# Mutating a minibinder against a TonB-dependent receptor plug domain

The starting design was a 64-residue minibinder that laid its first strand along the edge of a sheet in its target, a TonB-dependent receptor plug domain-containing protein from Portibacter lacus.

Target sequence: MNPEPSVDLVGHLRKFSGVRINGQGRSAQVFIRSQNKGESKVAFFVDGKQMYSFADTYVLVSGTKLEYIEVLKDPGDVAFYGVRGSEGVINIKTR

Starting design: HPSSSITFRIDLGGPLVKITVRFTTPKGTRELEVFLAESDVTAELFELLEEEAEALMAELEAAQ

Backbone model:
Amino acid sequence: MNPEPSVDLVGHLRKFSGVRINGQGRSAQVFIRSQNKGESKVAFFVDGKQMYSFADTYVLVSGTKLEYIEVLKDPGDVAFYGVRGSEGVINIKTR
Amino acid sequence: HPSSSITFRIDLGGPLVKITVRFTTPKGTRELEVFLAESDVTAELFELLEEEAEALMAELEAAQ
């Protein structure tokens, strides 16, 4: 059966190369660049504000329309966001 | 050499989806952009765009 015409945040993120997701909905776990070795910690930003968790991010985004999603994997980009120790950044802009 | 940078962005605000792959090497920064209907956005497409970007990065690095 074909999917619904709208795609939730997990559906969008699953398409990015290097992004792996366990689970679904607000309970999903999102990983970047660690599919071969171990767990990674991903930092989420929505409209410039760092989110406490993926669950908070998922819920917030579900009530908005998305402008864009960026996935940043490099240490320099991660450091720019001030989130040392994170394996990557997912930056979301709503409209 | 894994130090090169690749950033993926999907823009959802317009009538078509825009996917941007930006890659940076010591030789410079390049972008690939595609416009498509949301129904055509797939994980396979992202993998193909990443492969293309990596090939271009390798060619750019090898141009010396």

Backbone hydrogen bonds paired binder F8, I10 and L12 with target V71, I69 and E67. The binder's helix covered target K15, F16 and S17, while binder R9 and E50 formed salt bridges with target E70 and K73. All structures and outcomes here were computed, and none was measured in a laboratory.

## D11→L, G13→K and F46→W

The first candidate was a far poorer predicted binder, and it could not be placed reliably on the target. Binder G13 had hydrogen-bonded through its backbone to target E67 and R95, and F46 had covered target K15, F16 and S17. Losing a flexible glycine may have strained the loop, but no mutation was isolated.

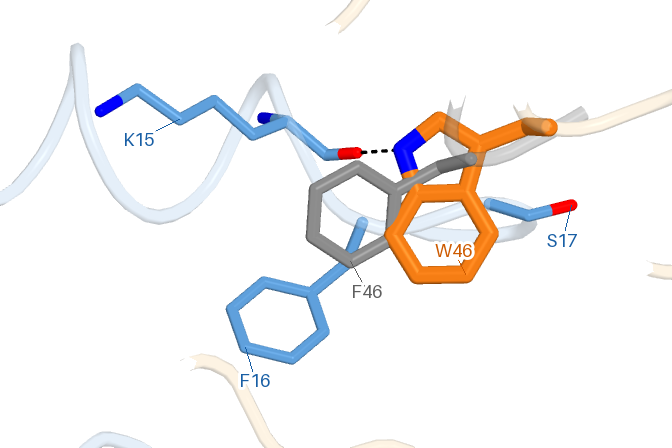
F46→W beside target K15, F16 and S17, with the old side chain gray, the new one orange and target residues blue. The close-ups each come from a single predicted structure, whose polar contacts are dashed; the description keeps to bonds found in a majority of the models.

## S5→E, D11→N and G13→F

The modelled interaction became much weaker, again without a dependable binding arrangement. Binder S5 had rested against target D74, where glutamate might be repelled. This candidate also shared the previous one's loss of D11 and G13.

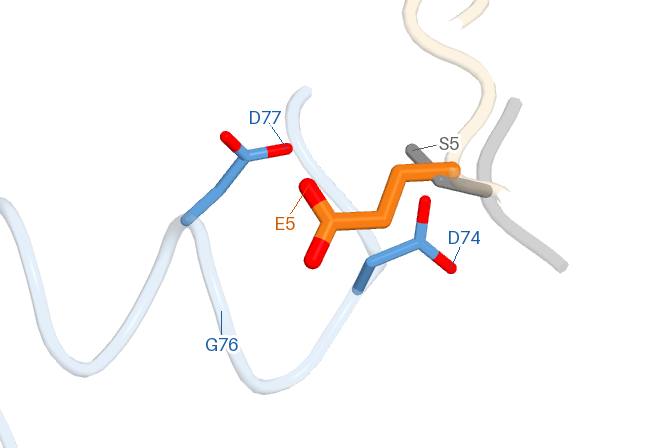
S5→E with target D74, G76 and D77.

## I10→M

This mutation was expected to enhance affinity, and it was carried forward. Methionine kept the backbone bond to target I69 and the contact with F16, while giving up packing against I69. Its flexible, unbranched chain may fit this hydrophobic spot more comfortably, though the contacts alone did not explain the gain.

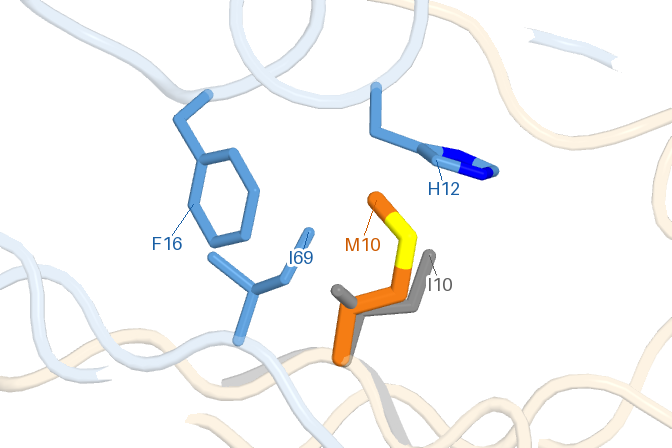
I10→M among target H12, F16 and I69.

## F8→L

Predicted binding hardly changed, and the candidate was set aside. Leucine lost the ring's contact with target S17 but still met F16 and K73 and paired with V71, while binder contacts around target K15 rearranged. An aromatic ring seemed dispensable here.

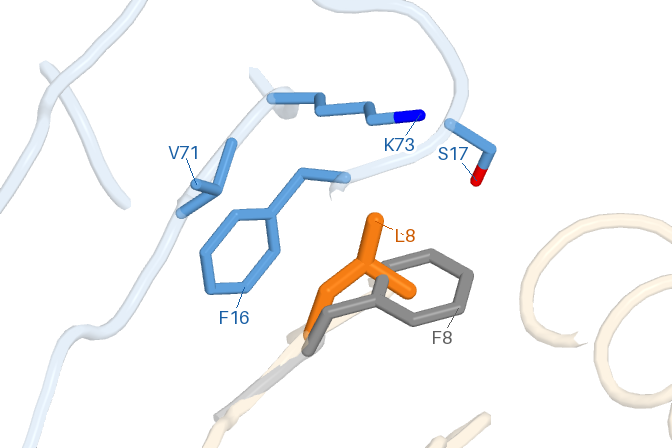
F8→L with target F16, S17, V71 and K73.

## R9→E

The predicted effect was strongly negative, and no trustworthy complex emerged. Binder R9 had lain across target Y68 and E70. Glutamate shortened the side chain and put a negative charge beside E70, so repulsion was a plausible contributor.

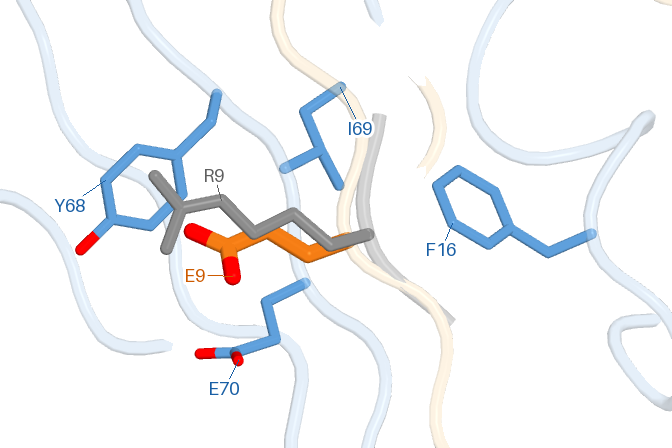
R9→E, overlaid on the earlier design's pose, near target Y68 and E70.

## F8→Y, R9→Y and F46→M

Together these made a much poorer predicted binder than the best design so far. Each new side chain kept its predecessor's contacts, but binder D11 now sat near the like charge of target E67. That and the loss of arginine's positive charge may have made this acidic edge less welcoming.

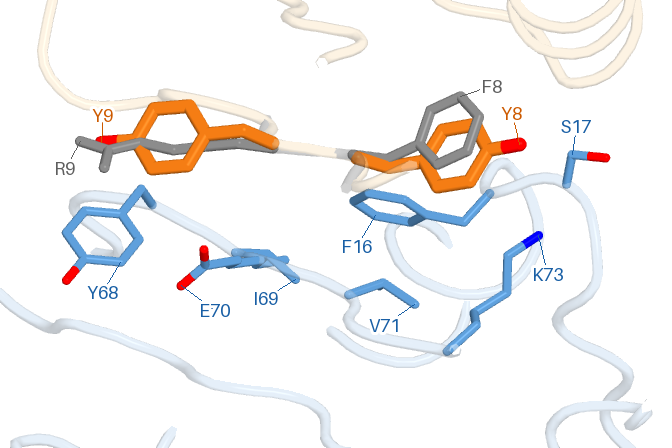
F8→Y and R9→Y with target F16, S17, Y68, E70 and K73.

## R9→H, D11→N and L12→Y

Expected affinity fell sharply. Binder H9 reached target Y68 but no longer E70, and N11 leaned on Y68. Binder Y12 spread across more of the target and hydrogen-bonded to its H12 and R95, while binder G13 lost its backbone bond to E67. The added contacts evidently did not compensate.

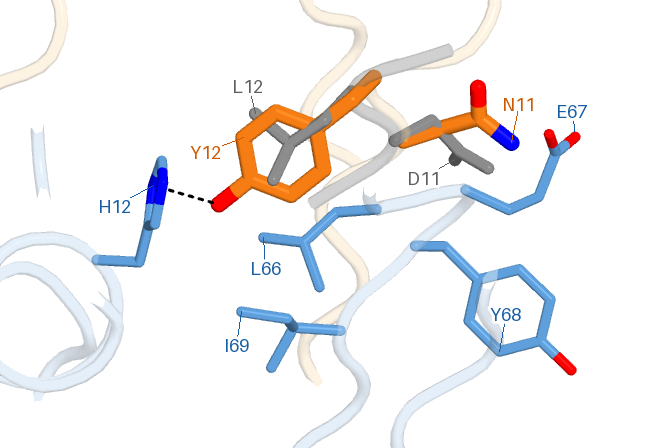
L12→Y and D11→N with target H12, L66, E67, Y68 and I69.

## D40→E

The predicted effect was essentially neutral, and the mutation was not kept. Neither acid at this binder loop position made lasting contact with the target, so the extra length presumably mattered little.

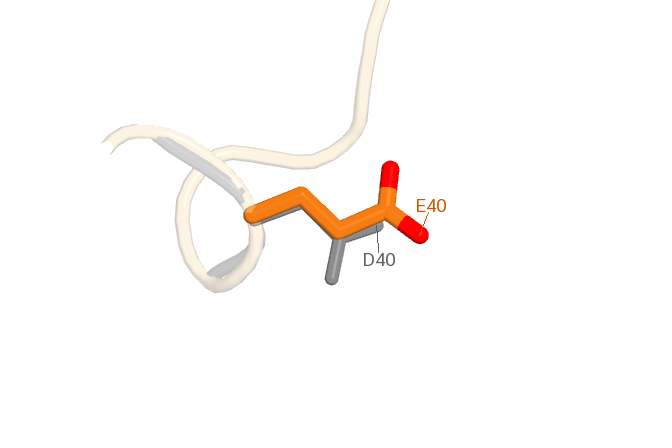
D40→E, with no target residue near enough to be drawn.

## T7→M, R9→Y and E50→Q

This candidate weakened the modelled interaction greatly. Binder M7 and Y9 kept the old contacts along the target strand, but D11 again approached target E67. Binder Q50 traded a salt bridge with target K73 for a hydrogen bond and let go of S17. Removing either charge could have been costly.

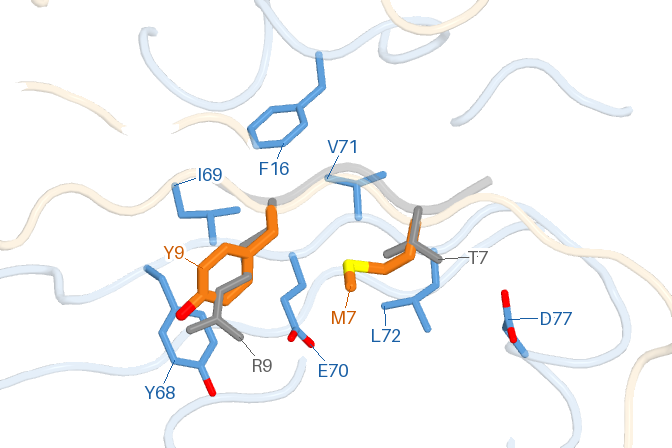
R9→Y and T7→M over target Y68, E70 and L72.

## S4→T, R9→W and F46→N

Predicted binding dropped steeply, leaving no credible docked structure. Binder S4 had only grazed target D74, so likelier causes were the loss of R9 and a small polar residue replacing the ring against target F16.

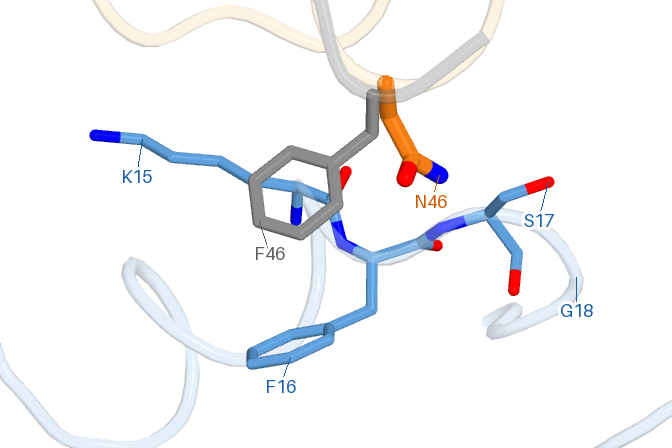
F46→N, overlaid on the earlier design's pose, beside target K15, F16, S17 and G18.

## T7→I, F8→L and F46→W

The modelled interaction stayed about as strong, and nothing was carried forward. Binder I7 met target E70 and L72 as threonine had, and L8 again released S17. Binder W46 lay against target F16 and S17 and hydrogen-bonded to the K15 backbone. Its tolerance here pointed suspicion in the first candidate toward positions 11 and 13.

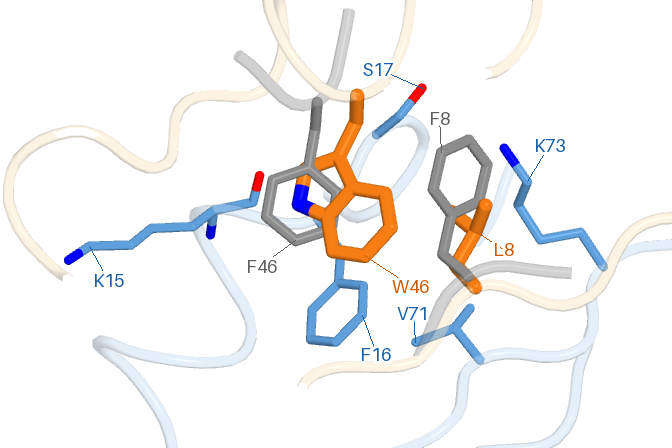
F8→L and F46→W with target K15, F16, S17, V71 and K73.

## R22→Q, V41→A and F46→S

These mutations were expected to reduce affinity. Binder position 22 lost its faint contact with target E70, and A41 barely reached K15, which valine had both covered and hydrogen-bonded. Binder S46 bonded to the K15 backbone and E38 gained a salt bridge with that lysine, but these may not have repaid the lost hydrophobic bulk.

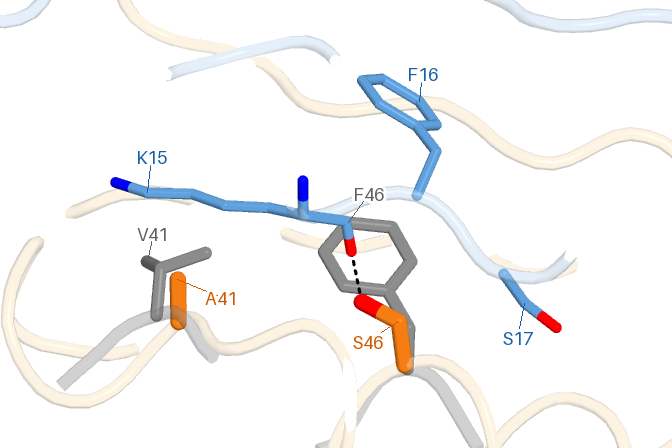
F46→S and V41→A beside target K15, F16 and S17.

## F8→L, A43→P and A55→R

The predicted effect was positive, and this candidate became the best design so far. Binder L8 behaved as before, P43 kept alanine's contact with target K15, and E38 gained a backbone bond to K15. Binder R55 stayed off the target. Since F8→L alone had been neutral, proline steadying the start of the helix or the added charge may have helped, but neither was tested separately.

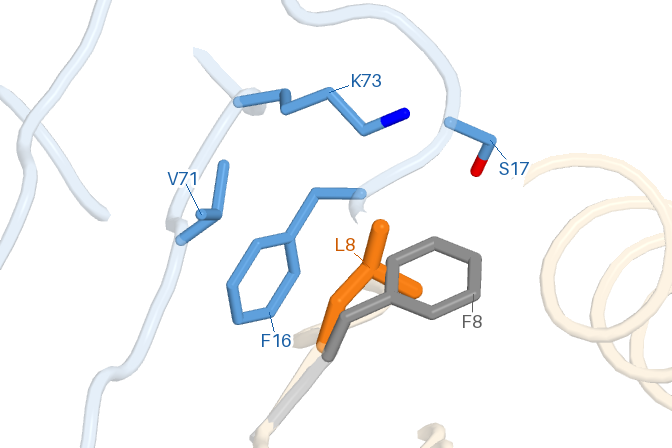
F8→L with target F16, S17, V71 and K73.

## I6→V, T7→I and E38→P

The modelled interaction got weaker. Binder V6 kept the backbone bond to target D74, and I7 still touched L72. Binder P38 met target E4 instead of bonding to K15, the clearest loss among the three positions.

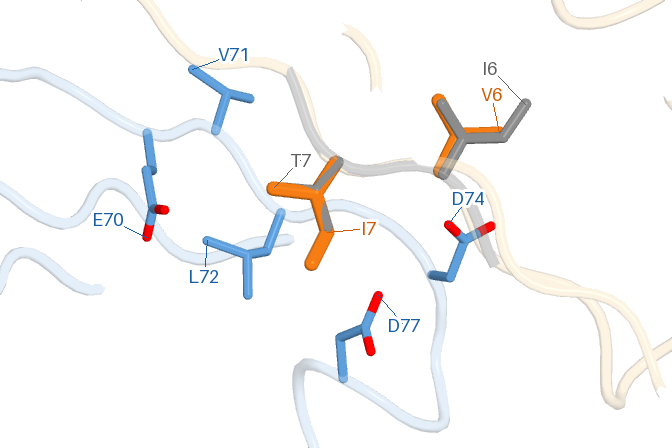
T7→I and I6→V near target E70, L72, D74 and D77.

## L12→Y, V41→Q and T42→W

The result was a far poorer predicted binder. Binder Y12 again hydrogen-bonded to target H12 and R95, but binder M10 lost contact with H12. Binder Q41 and W42 offered target K15 little or nothing, and E38 lost its bond there. Both candidates carrying Y12 had fared badly, hinting that the ring was too bulky, although it never came alone.

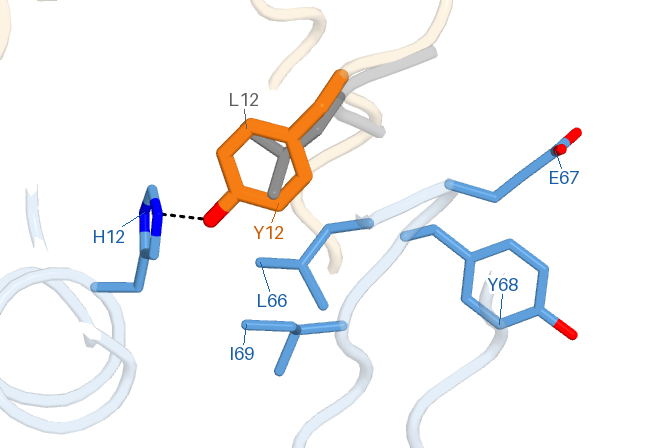
L12→Y among target H12, L66, E67, Y68 and I69.

## E50→L

This single mutation lowered expected affinity. Binder E50 had made a hydrogen bond to target S17 and a salt bridge with K73, whereas leucine only brushed S17. This polar patch appeared to favor an acidic partner, consistent with the earlier Q50 candidate.

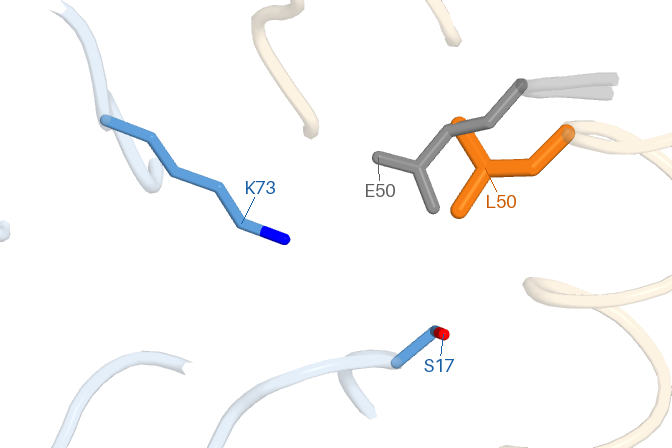
E50→L facing target S17 and K73.

## L8→Q, P43→Q and E47→W

The predicted effect was negative. Binder Q8 and Q43 added hydrogen bonds to the target backbone at S17 and R14, but Q8 left K73, W47 drew back from S17, and E38 lost its bond to K15. A polar group against target F16, or the loss of proline, may have outweighed the new bonds.

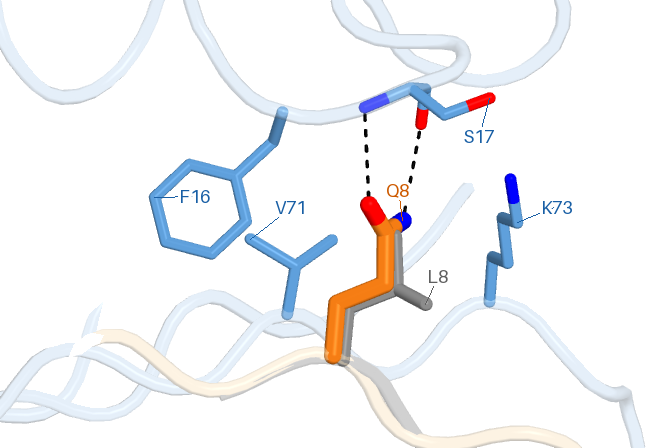
L8→Q with target F16, S17, V71 and K73.

## P2→R, E38→A and F46→I

Here the modelled interaction was much weaker. Binder R2 lost proline's contact with target G76, A38 met E4 instead of bonding to K15, and I46 touched S17 rather than K15 and F16. Uncovering those last two target residues probably contributed.

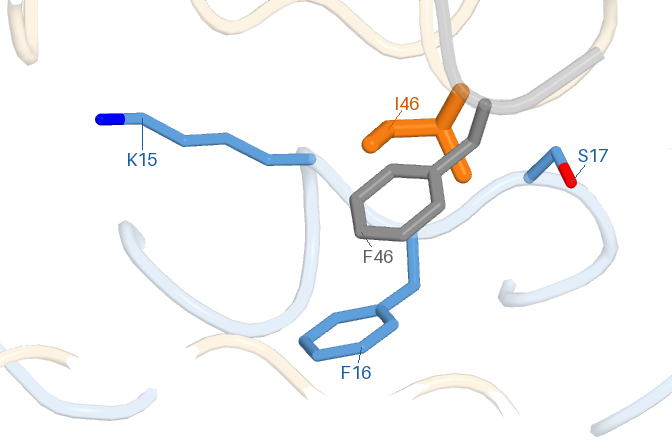
F46→I beside target K15, F16 and S17.

## H1→N, S4→R and T7→I

This candidate was a better predicted binder, and its mutations were kept. Binder N1 stayed clear of the target, R4 lightly touched D74, and I7 reached E70 as well as L72. Binder S5 exchanged its contact with target D74 for a hydrogen bond to D77. Arginine may have suited this acidic region, but the credit could not be divided, and T7→I had also appeared in neutral and weaker candidates.

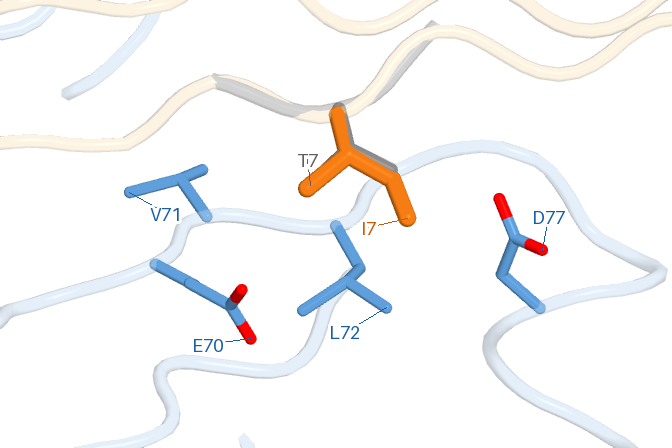
T7→I with target E70, V71, L72 and D77.

## What this target wants from a binder

That last candidate was the best overall, carrying H1→N, S4→R, T7→I, F8→L, I10→M, A43→P and A55→R. It was a far better predicted binder than the start, with a confidently modelled interface.

Final design: NPSRSIILRMDLGGPLVKITVRFTTPKGTRELEVFLAESDVTPELFELLEEEAERLMAELEAAQ

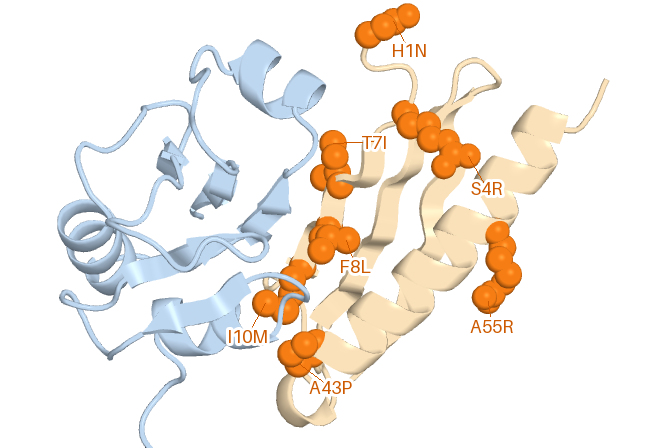
The final complex, with the target pale blue, the binder pale orange and side chains that differ from the start as orange spheres.

The predictions favored a binder strand paired with target E67, I69 and V71 and lined with hydrophobic side chains: leucine or phenylalanine at binder position 8, methionine at 10 and leucine at 12, covering target F16 and H12. On the other face they favored arginine at binder position 9, across target Y68 and E70. Every candidate replacing it did far worse, though only glutamate was tested alone.

Beside the strand, the predictions favored glutamate at binder position 50 for target S17 and K73. Less directly, they supported an aromatic residue at binder position 46 against target F16, with binder E38, V41 and P43 gathered around target K15.

They argued against an acid at binder position 9 or leucine at 50 and, on evidence from combined mutations only, against replacing G13, enlarging L12 to tyrosine or making position 8 polar. Extra hydrogen bonds did not reliably improve predicted binding when they came at the expense of these features.